# Fitting a Minibinder to a Helix and Strand Surface of DUF5615

This site on a DUF5615 domain-containing protein from the Bacteroidota/Chlorobiota group poses a problem of mixed chemistry. Leucine, valine and aromatic side chains lie close to charged groups and accessible backbone. A binder has to cover the nonpolar surface without leaving the polar groups cut off from both water and hydrogen-bond partners.

Target sequence: MSDPVCFYLDEHIPSAVAEGLCNRGVEVVMLSEAEMLGARDEEHLDFARRKGYVVVSHDDDFLRLMAEGHSHSGLVYVPRERSIGEMIRGLRRLADVFVGEGTTGRVEFL

Starting minibinder, 65 residues: SPELAFYFFQELRRLKGDGPITFEWNGIEREFDTKAEFFVYSLNAFKDMSSEERKEFVEEFKKLQ

Every structure and binding outcome here is computed rather than measured. Each trial is compared with the parent sequence, meaning the best design up to that point.

At the start, binder helix 1 lies against a target helix, with A5 on target A67, F6 on target E68, and F9 on target L63 and R64. Binder helix 2 sets A36 against target Y77, E37 against target F109, and F39 against target L63 and A67. Binder V40 spans target L63 and the strand from V107 to F109, while binder N44 and K47 hydrogen-bond to the target backbone at V107 and G105, respectively.

## Across the target helix and strand

In trial 1, E37→D/F39→I weakens predicted binding. Aspartate shortens the side chain that meets target F109, and isoleucine replaces the ring on target L63 and A67 with a smaller, branched group. The variant cannot be placed reliably on the target. Lost reach at either position could be responsible.

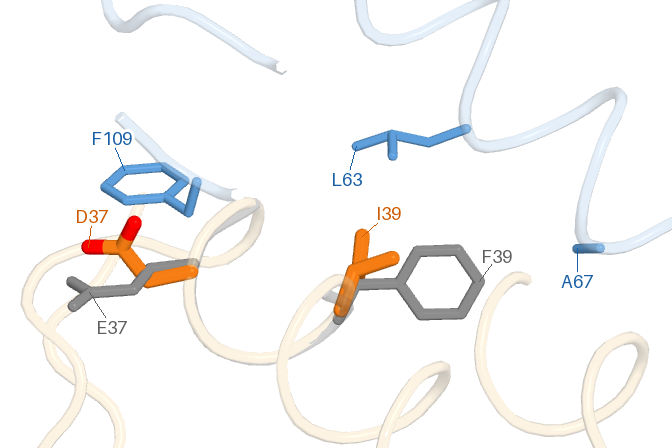
E37→D/F39→I overlaid on the parent pose near target L63, A67 and F109, with old side chains gray, new ones orange and target residues blue. These views use one predicted model apiece and draw its polar contacts as dashes; the description keeps to bonds found in a majority of the models.

Here is what E37→Y does in trial 2: it lowers predicted affinity. An aromatic ring might seem a natural partner for target F109, yet no dependable pose emerges. The slender, flexible glutamate may fit beside that ring in a way that tyrosine cannot.

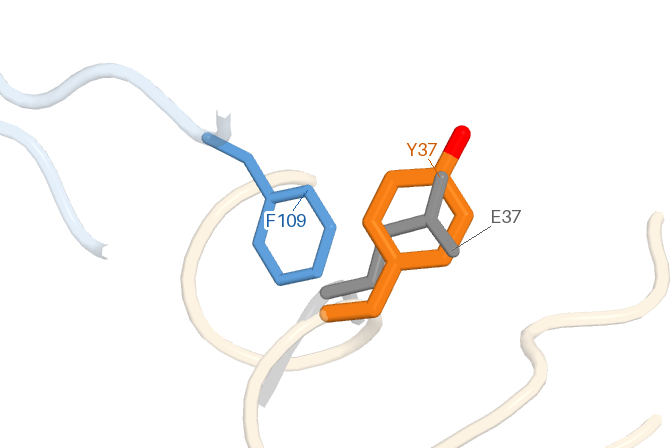
E37→Y beside target F109.

In trial 3, P2→S/F9→Y makes for a better predicted binder. Position 2 only grazes the target before and after. Y9 keeps the contact with target R64 and trades target L63 for A67, while binder V40 also leaves target L63. A ring bearing a hydroxyl plausibly suits this partly charged helix, though the mutations are not tested separately. Both enter the parent sequence.

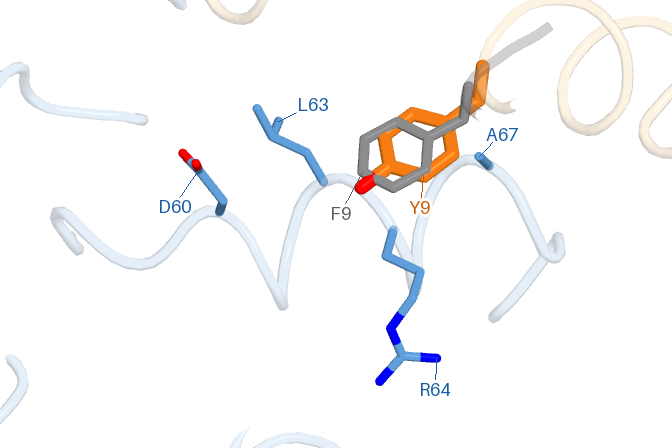
F9→Y among target D60, L63, R64 and A67.

The K47→A variant of trial 4 is predicted to engage the target about as strongly as the parent sequence does. Alanine gives up the hydrogen bond to the backbone of target G105 and finds no lasting contact. That bond appears to add little, perhaps because water serves the target loop equally well. The parent sequence keeps K47.

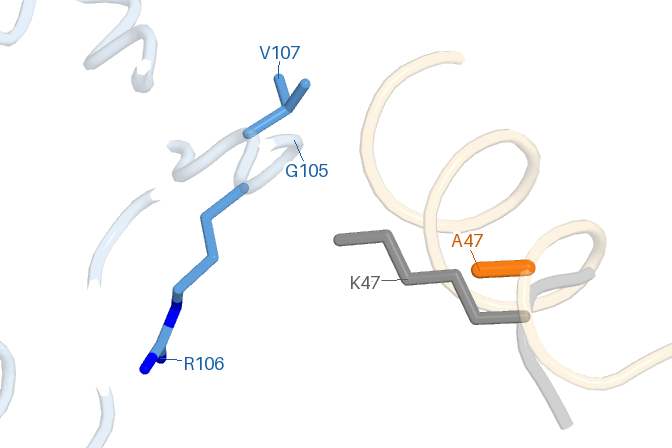
K47→A near target G105, R106 and V107.

## Around target D60, L63 and Y77

In trial 5, the F6→K/A36→K variant's predicted affinity decreases. K36 forms a salt bridge with target D60, touches L63 and hydrogen-bonds to Y77, but K6 loses the phenylalanine's contacts with target A67 and E68. The pose shifts: binder V40 gains target L63 and binder L43 and R54 reach target A67, while Y9 leaves target R64 and A67 and K47 loses its backbone bond. The new polar pairs may not repay the disturbance to helix 1, and the variant is set aside.

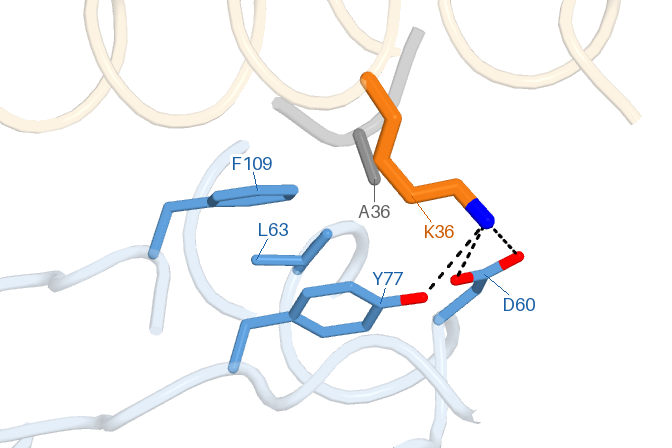
A36→K among target D60, L63, Y77 and F109.

In trial 6, A5→L/A36→W improves predicted binding. Leucine rests against target A67, which alanine only brushes in the parent sequence. Tryptophan extends position 36 from target Y77 across D60 and L63. Binder Y9 also gains a hydrogen bond to target D60, although F39 loses target A67. The larger side chains probably fill space that the alanines leave open. Their shares of the gain are unknown, and both are carried forward.

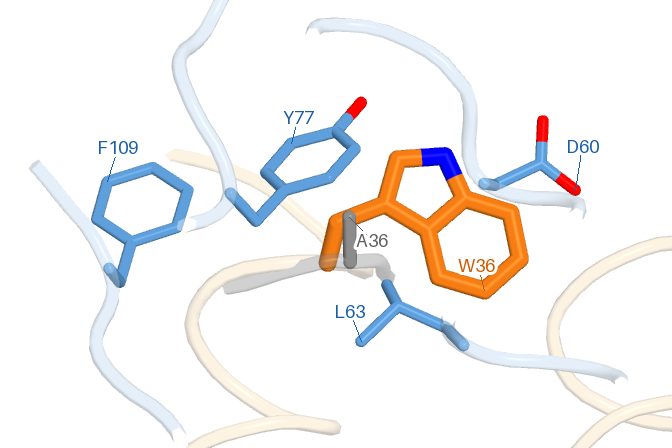
A36→W among target D60, L63, Y77 and F109.

Trial 7 brings Y9→Q/R13→Y, which sharply lowers predicted affinity. In the parent sequence, both helix 1 residues converge on target D60, Y9 through a hydrogen bond and R13 through a salt bridge. The variant lacks the ring at 9 and the charge at 13, and has no reliable pose. This suggests that the carboxylate's partners matter, without showing which matters more.

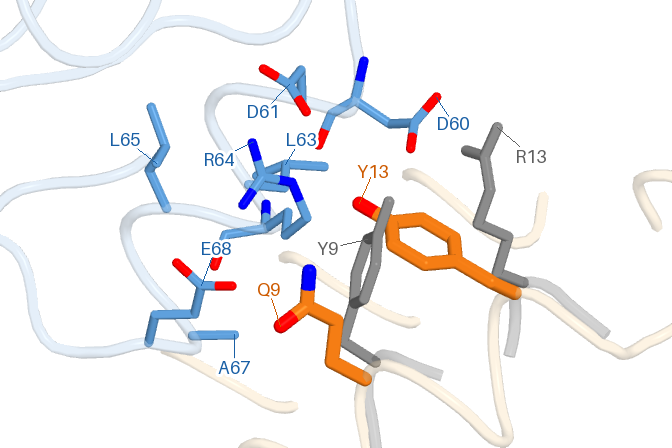
Y9→Q/R13→Y overlaid on the parent pose near target D60, D61, L63 and R64.

In trial 8, V40→Y makes for a much worse predicted binder. Valine sits against target V107, E108 and F109, and with tyrosine the binder's placement becomes uncertain. A long aromatic side chain probably has too little room between helix 2 and this strand.

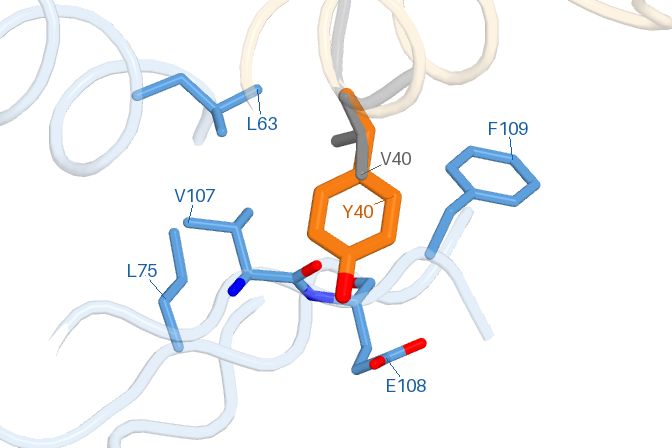
V40→Y overlaid on the parent pose near target L63, V107, E108 and F109.

The Y9→M/W36→I variant of trial 9 is expected to engage the target far less strongly than the parent sequence does. Methionine cannot donate tyrosine's hydrogen bond to target D60, and isoleucine offers much less surface than tryptophan to target D60, L63 and Y77. No trustworthy pose results, so hydrophobic character alone seems insufficient for this pair of positions.

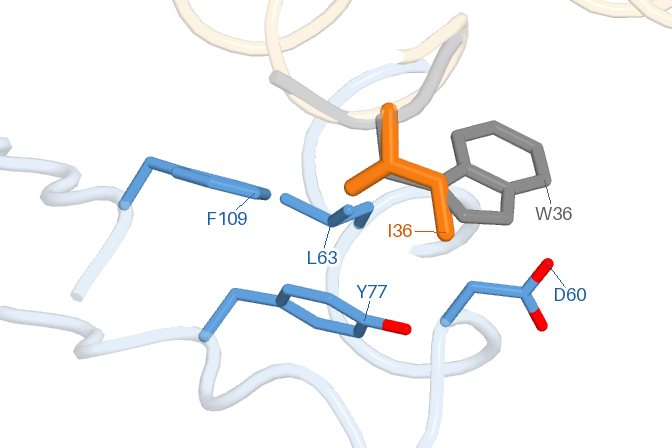
W36→I with target D60, L63, Y77 and F109.

## Target F109 and the neighboring helix face

In trial 10, the T34→S variant's predicted affinity increases. This binder loop residue loses a methyl group but only skims target F109 in either form, and binder N44 loses its hydrogen bond to the backbone of target V107. The contacts do not explain the gain. S34 joins the parent sequence.

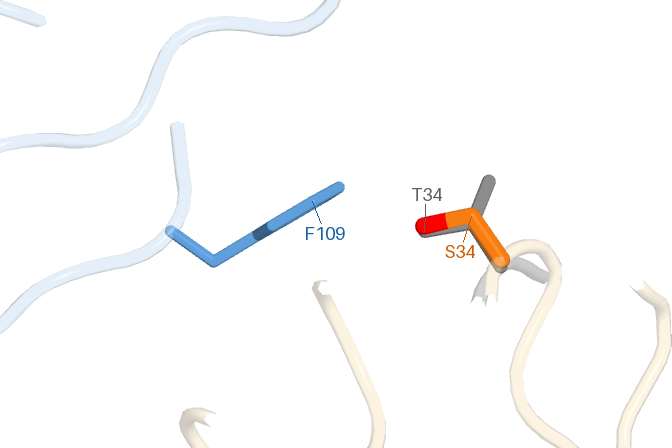
T34→S near target F109.

Next to the parent sequence, the E37→V variant of trial 11 is predicted to bind far worse. Glutamate lies against target F109, whereas the valine variant has no well-defined placement. Valine is shorter, uncharged and less favorable in a helix. Together with the aspartate and tyrosine variants, this suggests that position 37 needs glutamate's combination of length, flexibility and polarity.

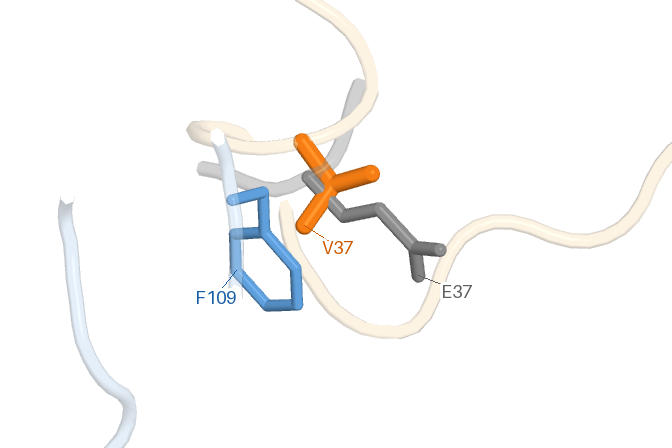
E37→V overlaid on the parent pose beside target F109.

In trial 12, F6→I/Y9→F greatly weakens predicted binding. Isoleucine replaces a ring that now covers target R64, A67 and E68, and phenylalanine removes the hydroxyl bonded to target D60. The pose becomes uncertain. Losing that hydrogen bond may contribute, but the starting design has a defined interface with F9, so the branched isoleucine in helix 1 may share responsibility.

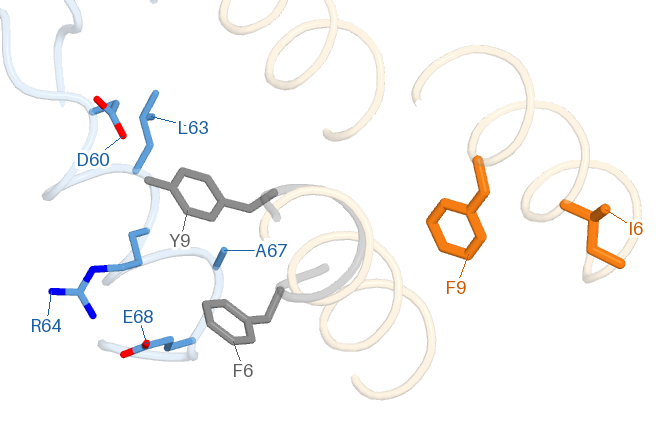
F6→I/Y9→F overlaid on the parent pose near target D60, R64, A67 and E68.

Here is what R13→K/V40→E does in trial 13: it lowers computed affinity steeply. Lysine keeps the positive charge but lacks the forked guanidinium that arginine offers target D60. Glutamate puts a charge where valine meets the target strand. Either change could be costly, and no reliable pose is available to distinguish them.

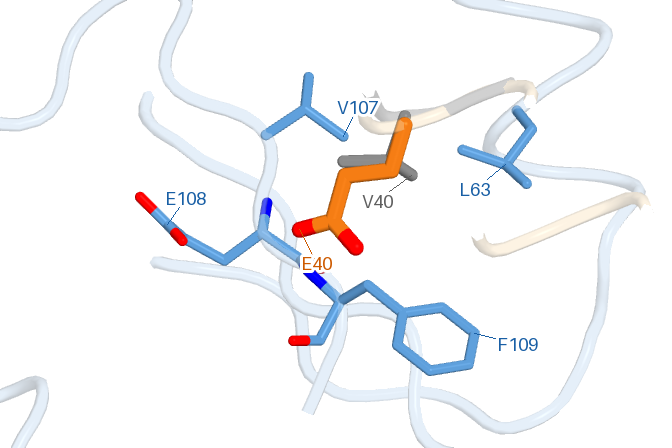
V40→E overlaid on the parent pose near target L63, V107, E108 and F109.

In trial 14, Y9→T/E37→L makes for a far poorer predicted binder. Threonine is probably too short to replace tyrosine against target D60, L63 and R64, while leucine removes the charge beside target F109. The binder's position is again unresolved. The result agrees with earlier losses involving these positions but isolates neither.

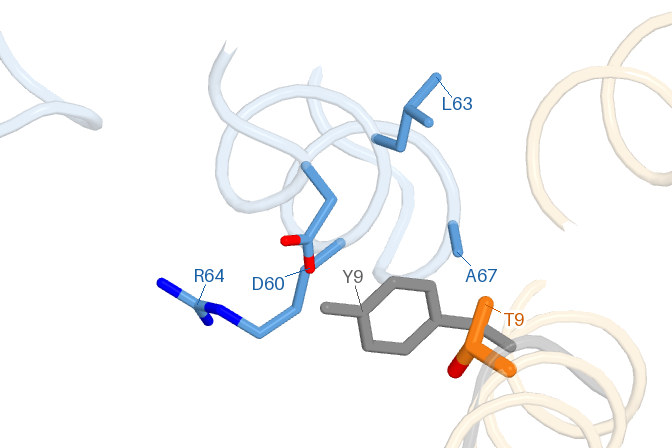
Y9→T overlaid on the parent pose near target D60, L63, R64 and A67.

The V40→E variant of trial 15 is predicted to engage the target much less strongly than the parent sequence does. It has no dependable pose even with R13 intact, so this mutation could account for trial 13 by itself. A carboxylate here would probably shed water to lie beside nonpolar target V107 and F109, with the like charge of target E108 nearby.

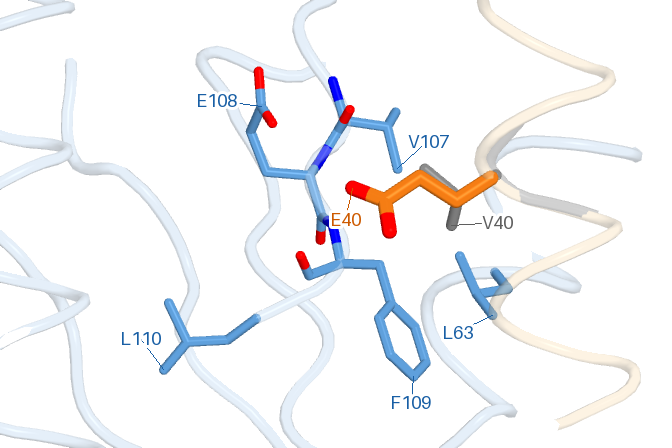
V40→E overlaid on the parent pose near target L63, V107, E108, F109 and L110.

## The end of the target helix and the aromatic patch

In trial 16, the F6→K/S34→G variant's predicted affinity increases. K6 keeps contact with target E68, whose charge it complements, but gives up target R64 and A67. G34 loses the glancing contact with target F109. Meanwhile binder V40 regains target L63, and N44 and K47 recover their backbone bonds to target V107 and G105. A more flexible loop may let helix 2 settle, but neither mutation is isolated. K6 also appears in the unfavorable trial 5, so its value may depend on its neighbors. Both mutations are retained.

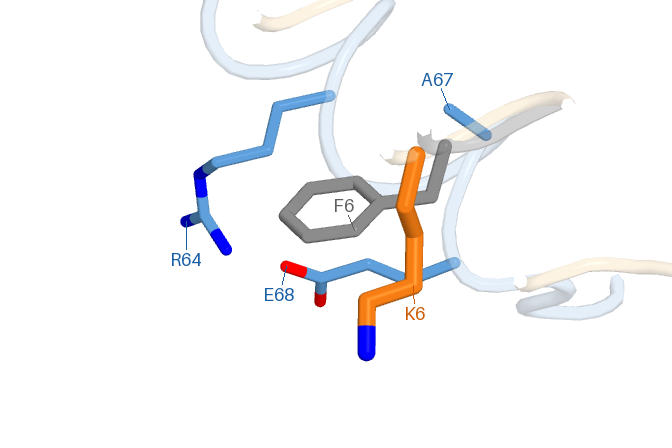
F6→K near target R64, A67 and E68.

Next to the parent sequence, the S2→K/W36→F variant of trial 17 is expected to bind far worse. K2 rests on target G69, which serine only grazes, and F36 touches target D60, L63 and Y77 just as tryptophan does. Binder Y9 even adds contact with target A67 and a bond to the backbone of target D60. These contacts leave the loss unexplained. The smaller ring may bury less surface, or a positive charge may be unfavorable at the start of helix 1.

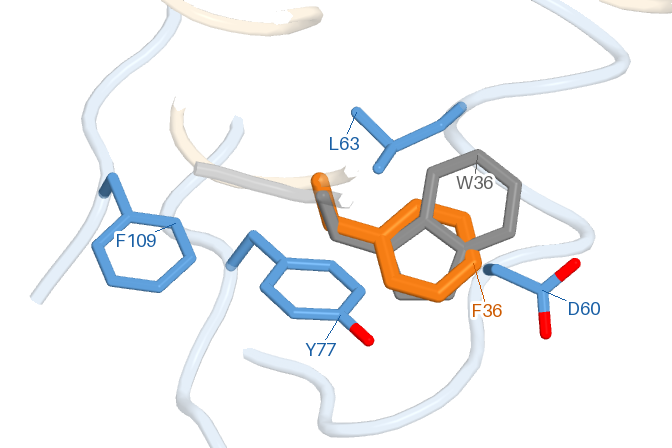
W36→F among target D60, L63, Y77 and F109.

## The whole interface

The best design is the trial 16 variant, which carries P2→S/A5→L/F6→K/F9→Y/T34→G/A36→W. It is predicted to bind far better than the start, and its interface is modelled with confidence.

Final sequence: SSELLKYFYQELRRLKGDGPITFEWNGIEREFDGKWEFFVYSLNAFKDMSSEERKEFVEEFKKLQ

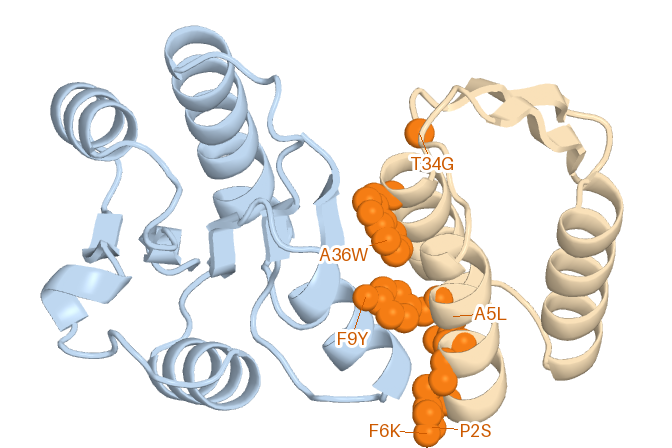
The final complex, with the target pale blue, the binder pale orange and side chains that differ from the start as orange spheres.

The predictions favor a binder that surrounds target D60 with complementary groups: a tyrosine hydroxyl from position 9, an arginine from 13, and a broad tryptophan at 36 that also covers target L63 and Y77. Leucine at 5 meets target A67, and phenylalanine at 39 meets target L63. The evidence for these choices comes from paired mutations, so it supports the set more firmly than any one member.

Along the target strand, single mutations favor compact, nonpolar valine at binder position 40 and glutamate at 37. Binder L43 and N44 contact target V107 but remain untested. At the margins, the predictions accommodate lysine at 6, favor a small loop residue at 34 and are indifferent to trimming K47 to alanine. They argue against bulk or negative charge at 40, against aromatic or branched nonpolar residues at 37, and against combinations that give up Y9 or W36.